# Fitting a nanobody to a DUF3039 domain-containing protein

This site asks a binder to handle charge and nonpolar surface side by side. The target, a DUF3039 domain-containing protein, presents a basic N-terminal helix, a largely nonpolar loop, and further helices that mix acidic and hydrophobic side chains.

Target sequence: MNGARRKAQSAISKGKCVSLAGLPIGCGKTVDPNKEFKNELSRREYGISGLCQSCQDKFDDMFSD

Starting nanobody: QVQLVESGGGLVQAGGSLRLSCAASGRTSRTYSVGWFRQAPGKEREFVAAIDLLRGITYYADSVKGRFTISRDNAKNTVYLQMNSLKPEDTAVYYCAASRVPSDDISDFYDADYWGQGTQVTVSS

Backbone model:
């Protein structure tokens, strides 16, 4: 498991969005997984990447089709 | 699940060019970086190039700088490796790899979540 994955898992265990310095996503805010996510796909994505809903939305806006 | 499919490999003479493609297929999923690695028989897999999809920043191994260019296609989840001025020592199986975890550290490219099956590049002298 690389450093990025460890950071994501640590943030998830603490109920936070992963913090990524110098990037447009990864904000470090507190996440309530029962209320944060608009759908199950987004909630599962948080369990992998550690990104809150707003950070997932920012990425999708940057690269959505 | 994301499946990565490399294409564009083949046999080429020294000094020639090839363009490799790495396409994502299957269910839609987020990938935050794509890298190319290569492995020659009897050697360790080595990093070739990577692109950070968040900022578009590119990284290259010293052995390929100025000859190879990594880029992405706006229309699809496709990343290219343009290989120019090919040498016999570039002969290898080339793998693309992708990460589902955003990263601010280049070392994370070496431990990607998804790997393609590889495409053979053979450069004859």
């Amino acid at each position: 498991m690389n450093g990025a994955r460890r950071k994501a898992q640590s943030a998830i265990s603490k109920g936070k969005c992963v913090s990524l310095a110098g990037l447009p996503i990864g904000c470090g805010k507190t996440v309530d997984p029962n209320k944060e996510f608009k759908n199950e796909l987004s909630r599962r994505e948080y369990g992998i990447s550690g990104l809150c809903q707003s950070c997932q939305d920012k990425f999708d806006d940057m690269f959505s089709d | 699940q994301v499946q990565l499919v490399e294409s564009g490999g083949g046999l080429v003479q020294a000094g020639g060019s090839l363009r490799l493609s790495c396409a994502a297929s299957g269910r839609t999923s987020r990938t935050y970086s794509v890298g190319w690695f290569r492995q020659a028989p009897g050697k360790e897999r080595e990093f070739v190039a990577a692109i950070d999809l968040l900022r578009g920043i590119t990284y290259y191994a010293d052995s390929v700088k100025g000859r190879f260019t990594i880029s992405r296609d706006n229309a699809k989840n496709t990343v290219y490796l343009q290989m120019n001025s090919l040498k016999p020592e570039d002969t290898a199986v080339y793998y693309c790899a992708a990460s589902r975890v955003p990263s601010d550290d280049i070392s994370d490219f070496y431990d990607a979540d998804y790997w393609g099956q590889g495409t053979q590049v053979t450069v004859s002298s």

All structures and binding changes here are a computational model's predictions, not observations. Numbering is sequential along each chain and follows no antibody scheme. Residues belong to the binder unless called the target's. Each mutant is made from, and compared with, the incumbent: the best design so far.

## CDR1 and the target's helices

Is T31I worth pursuing for binding?

Prediction: Yes, it binds better, and becomes the incumbent. Threonine and isoleucine both merely graze target F59, so the contacts don't explain the gain.

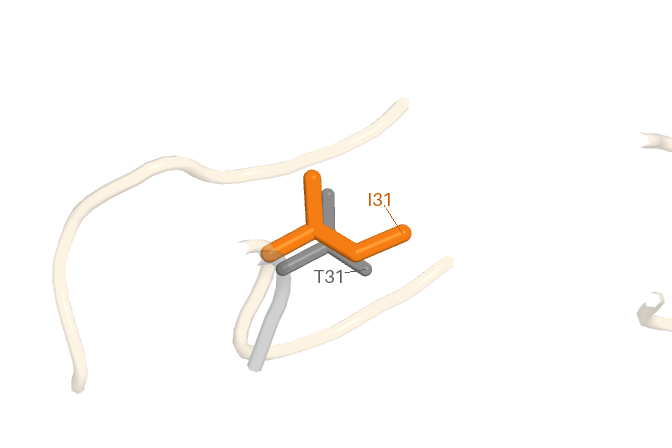
T31I, with the old side chain gray and the new orange; target residues, blue in other close-ups, are too distant to draw. The close-ups each come from a single predicted structure, whose polar contacts are dashed; only those that persist from model to model count as bonds in the text.

Should I expect Y32H to boost binding?

Prediction: No, expect a steep decline. Y32 lies against target I25, S49, L51 and F59 and hydrogen-bonds to target E45. The mutant cannot be placed reliably, perhaps because histidine is too short and polar to do both jobs.

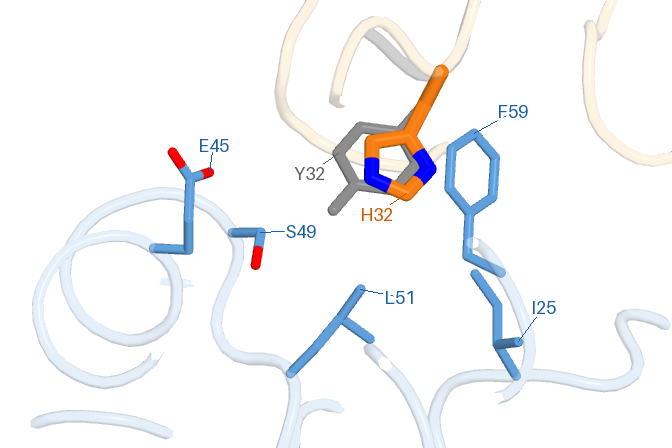
Y32H beside target I25, E45, S49, L51 and F59.

Would R30H/Y32R be a step backward?

Prediction: Yes, binding worsens greatly. Besides removing the tyrosine, this replaces the arginine that forms a salt bridge with target D60. No dependable binding arrangement emerges, and the two effects cannot be separated.

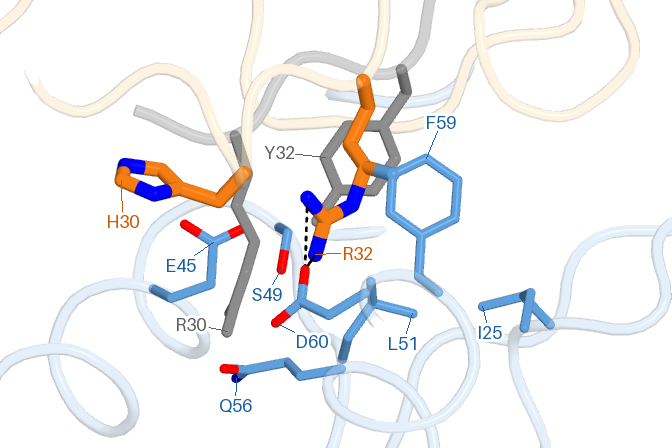
R30H/Y32R near target I25, E45, F59 and D60.

## The target's N terminus and nonpolar loop

Does the nanobody bind better with Y110E?

Prediction: Yes, better, and the mutation is kept. In CDR3, Y110 has no lasting contact, while glutamate just reaches target N2. A negative charge may suit the basic helix nearby.

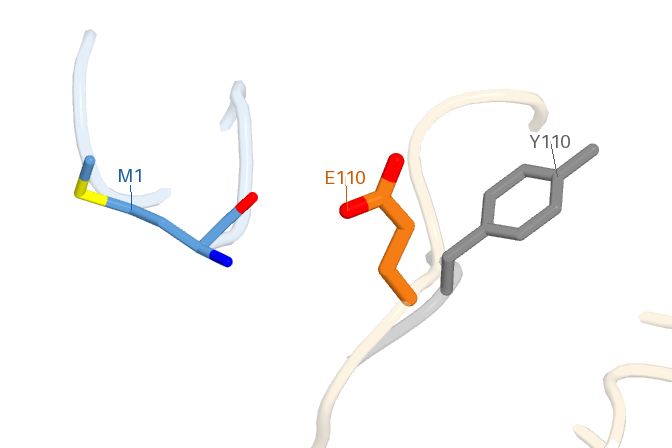
Y110E near target M1, with the old binder overlaid on the new pose.

Does D52E/R55S/V101A/S103T make the association less stable?

Prediction: No, it becomes far more stable, and all four mutations carry forward. In CDR2, the longer E52 settles against target L23, while S55 trades arginine's contacts with target G22 and L23 for target P24. In CDR3, A101 still meets target A4 and R5, and T103 sits more firmly on target A4. Neighbouring D104 gains a hydrogen bond to the target G22 backbone. This mutant alone cannot apportion the credit.

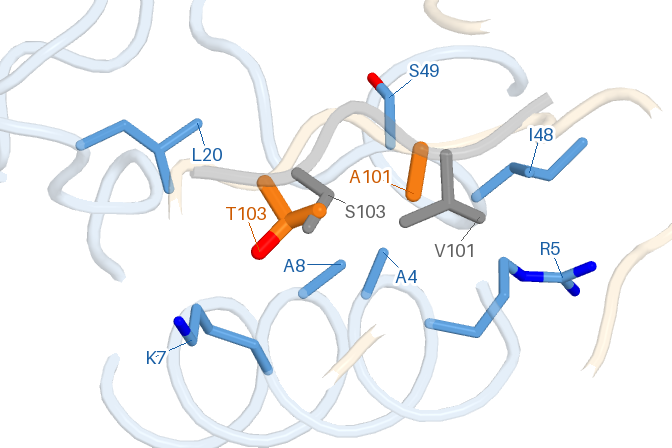
V101A/S103T among target A4, R5, K7 and L20.

Is S33A/E52Q worth pursuing?

Prediction: No, it binds much worse. Position 33 loses a faint contact with target M1, Q52 still rests on target L23, and D104 loses its bond to target G22. The missing charge or hydroxyl could be responsible.

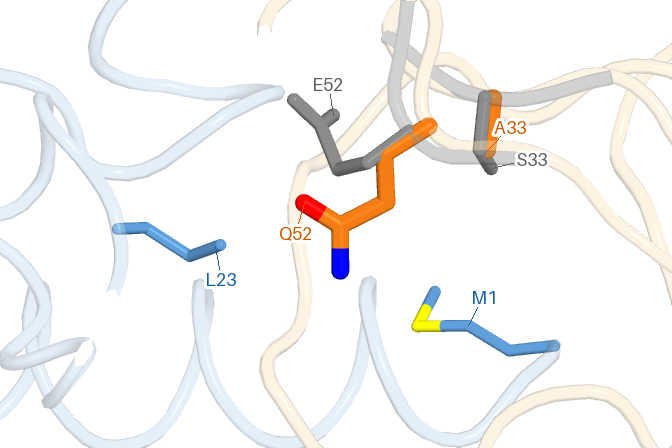
S33A/E52Q with target M1 and L23.

Should I expect a boost from D104E?

Prediction: No, expect a large decline. Aspartate pairs with target K7 and hydrogen-bonds to the backbone of target A21 and G22. Glutamate keeps the salt bridge but lets go of target G22 and L23. With the charge unchanged, the extra length probably spoils the fit.

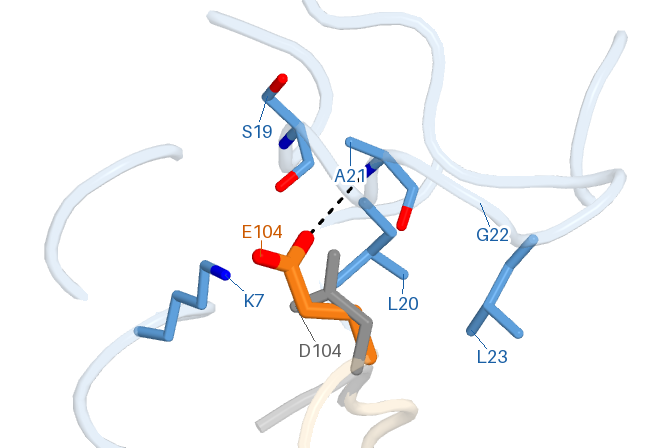
D104E against target K7, L20, A21, G22 and L23.

## Charged and nonpolar contacts across the CDRs

Would R30H/A98L set this binder back?

Prediction: Yes, binding worsens sharply. H30 hydrogen-bonds to target E45 and D60 but lacks arginine's salt bridge and its bond to target Q56. L98 loses alanine's light touch on target M1. Arginine's reach and charge may matter, though neither mutation is tested alone.

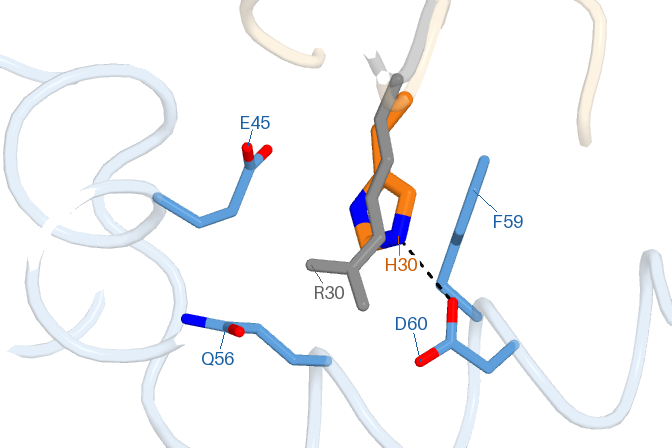
R30H beside target E45, Q56, F59 and D60.

Does the nanobody bind better with L53N/S99M/D104K/E110L?

Prediction: No, worse. N53 still meets target F63, position 99 shifts from target M1 to N2, and L110 makes no steady contact. K104 gives up the links to target K7 and G22. Removing two acids near a basic helix plausibly contributes.

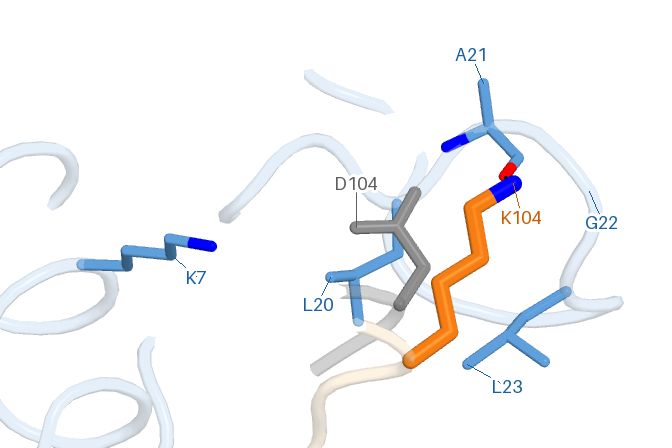
D104K near target K7, A21, G22 and L23.

Does L54W/F109L destabilize the association?

Prediction: Yes, it becomes far less stable. L54 nestles among target P24, I25, F59, M62 and F63. Tryptophan gains target L23 but loses target F63, and neighbouring E52 and S55 lose their packing, which suggests crowding. Position 109 also loses target M1, so the cause may be shared.

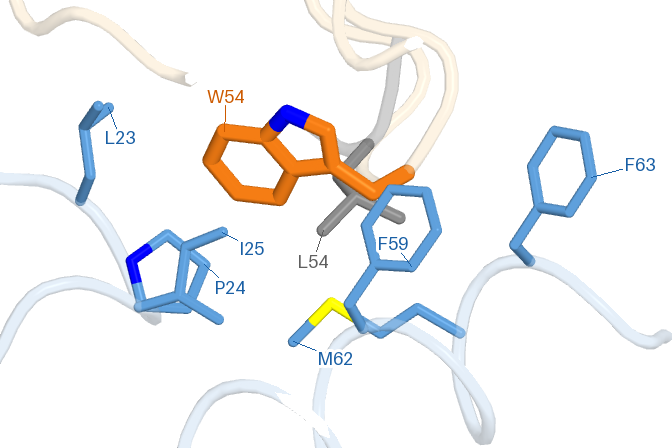
L54W among target L23, P24, I25, F59, M62 and F63.

Is S33E/S99V/D105Y/E110R worth pursuing?

Prediction: No, it binds far worse. The original residues touch target M1, N2, G3 and K7, mostly lightly. The mutant has no trustworthy pose, so repulsion between R110 and the basic helix is only a guess.

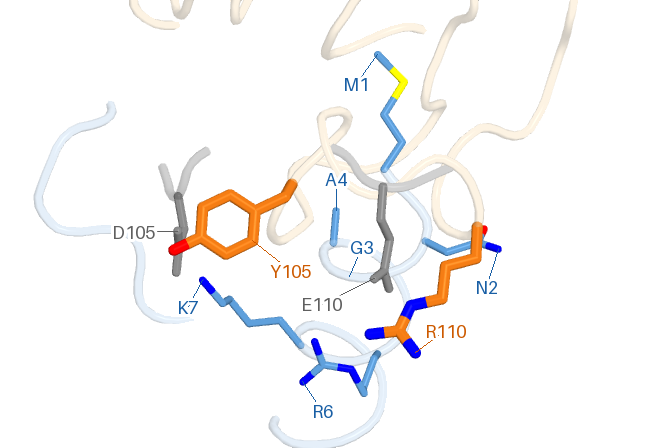
D105Y/E110R overlaid on the earlier design's pose, near target N2, R6 and K7.

Should I expect S55T to boost binding?

Prediction: No, expect a decline. Serine rests against target P24, whereas threonine only brushes target L23. The added methyl group may fit poorly beside this loop.

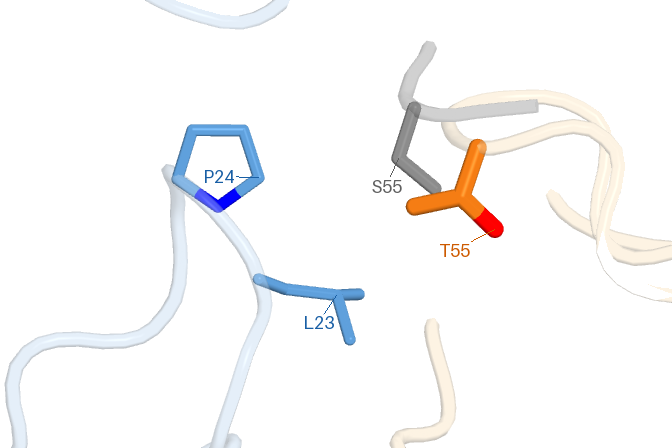
S55T beside target L23 and P24.

Would Y32Q/R100H be a step backward?

Prediction: Yes, binding worsens greatly. Both original residues engage target E45, Y32 by a hydrogen bond and R100 by a salt bridge. As with the other replacements of Y32, no convincing pose emerges, making the lost tyrosine the likelier cause.

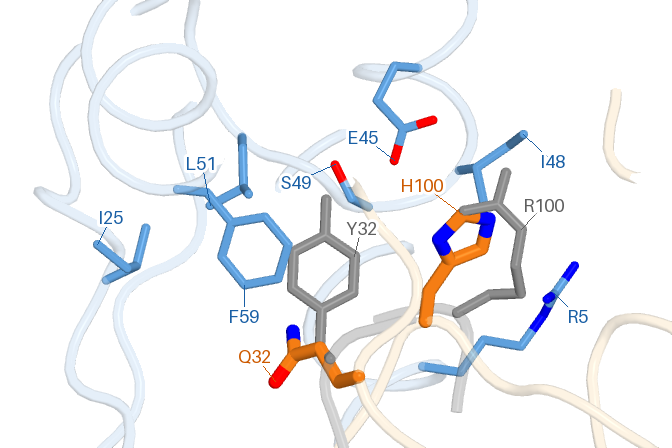
Y32Q/R100H near target I25, E45, I48 and F59.

## CDR3, the basic helix and the hydrophobic patch

Does the nanobody bind better with T103S?

Prediction: No, much worse. This reversion isolates one of the four mutations adopted together. Serine only skims target A4 and L23, and D104 loses its bond to target G22. Threonine's methyl group probably supplies packing and helps position its neighbour.

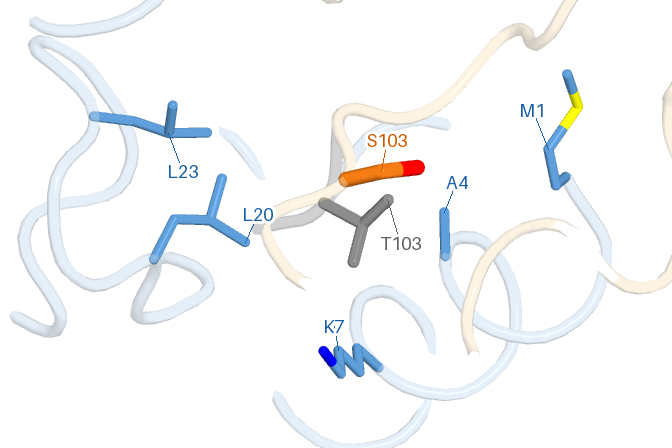
T103S with target A4, K7, L20 and L23.

Does D104M/D111I make the association less stable?

Prediction: Yes, far less stable. Methionine touches target G22 and L23 but makes none of aspartate's polar bonds. I111 stays on target N2 but loses a backbone hydrogen bond to target M1. Either loss could contribute.

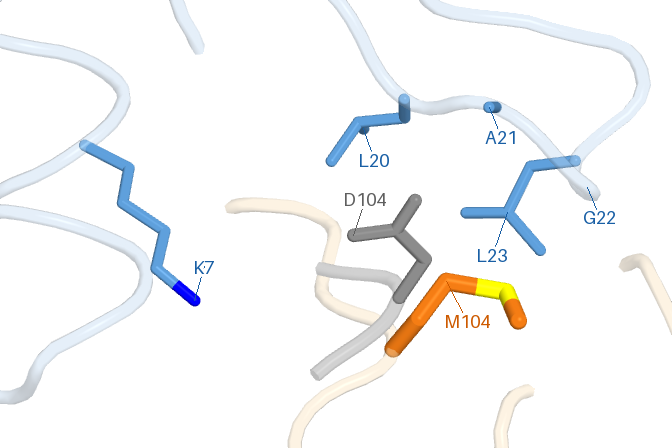
D104M against target K7, A21, G22 and L23.

Is L54F/A101L/T103Y/F109W worth pursuing?

Prediction: No, it binds much worse. F54 adds target K58, L101 adds target S49, and Y103 stays on target A4. However, W109 leaves target M1, and D104 and D108 lose hydrogen bonds to the target backbone. The combined bulk may displace CDR3.

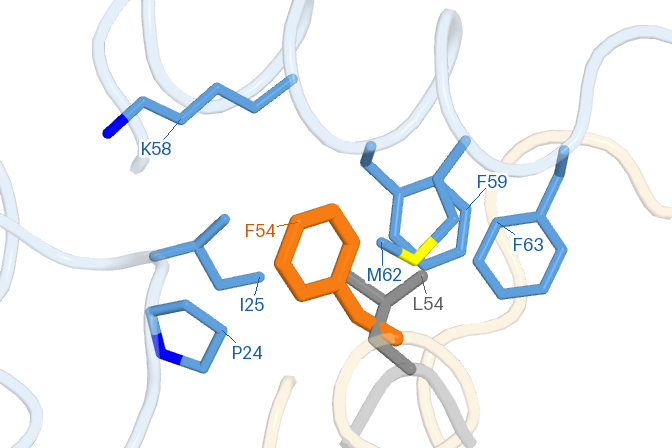
L54F among target P24, I25, K58, F59, M62 and F63.

Should I expect a boost from L53I/D105Y/F109L/D111W?

Prediction: No, expect a steep decline. In the incumbent, L53 meets target F63, D105 grazes target K7, and F109 and D111 hold the target's N terminus. The mutant's placement is too uncertain for contacts to explain the drop.

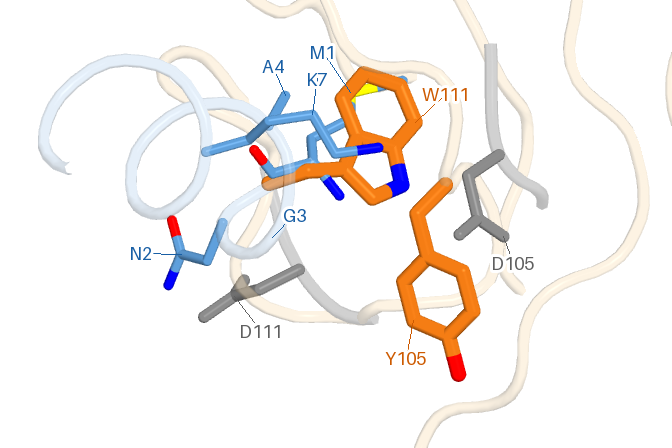
D105Y/D111W overlaid on the earlier design's pose, near target M1, N2 and K7.

Would D113Q set this binder back?

Prediction: Yes, binding worsens sharply. Aspartate forms a salt bridge with target R5, which neutral glutamine hardly contacts. That charge pair appears important.

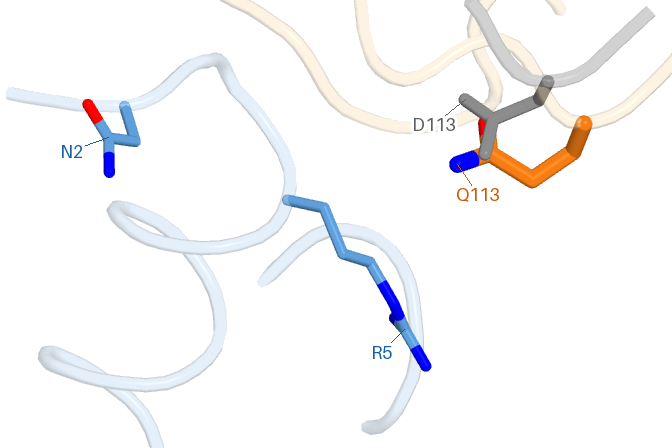
D113Q beside target N2 and R5.

Does the nanobody bind better with R100I/S107N?

Prediction: Yes, better, and both mutations are kept. I100 gives up the salt bridge to target E45, retains target I48 and adds target R5. Position 107 has no lasting contact before or after. Removing a positive charge beside target R5 may help, though neither mutation is isolated.

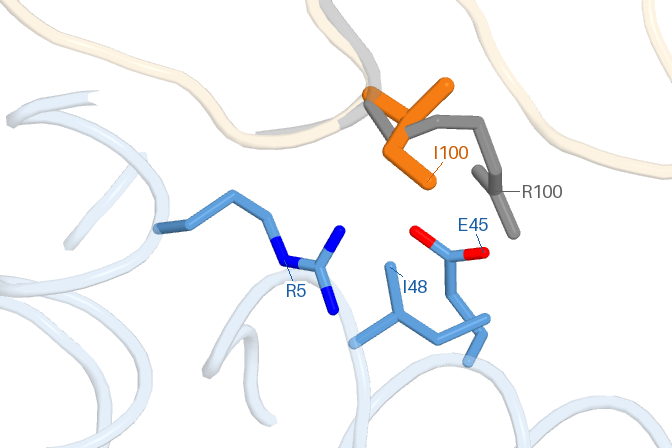
R100I with target R5, E45 and I48.

## The whole interface

The best design carries T31I/D52E/R55S/R100I/V101A/S103T/S107N/Y110E. It is predicted to bind far better than the starting nanobody, and its interface is modelled with confidence.

Final sequence: QVQLVESGGGLVQAGGSLRLSCAASGRTSRIYSVGWFRQAPGKEREFVAAIELLSGITYYADSVKGRFTISRDNAKNTVYLQMNSLKPEDTAVYYCAASIAPTDDINDFEDADYWGQGTQVTVSS

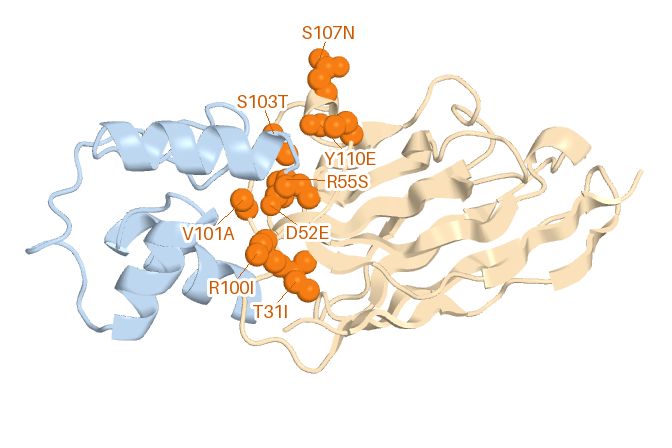
The final complex, with the target pale blue, the binder pale orange and the changed side chains as orange spheres.

## What this target wants

In CDR1, the predictions favor tyrosine at 32, combining aromatic packing with a hydrogen bond to target E45, and probably arginine at 30, reaching target D60. In CDR2, they favor leucines at 53 and 54 on the hydrophobic patch around target F63, with glutamate at 52 and a small serine at 55 beside the target loop.

In CDR3, they favor threonine at 103 and the short aspartate at 104 against the target loop's backbone. Nonpolar I100, A101 and P102 supply packing. Acids line the basic helix: in the final model, D113 pairs with target R5, E110 with target R6, and D105 and D108 with target K7.

Single mutations argue against histidine at 32, enlarging S55, trimming T103, lengthening D104 or neutralizing D113. Larger aromatics at 54 and removal of other CDR3 acids also look unfavorable, although those predictions come only from combined mutations.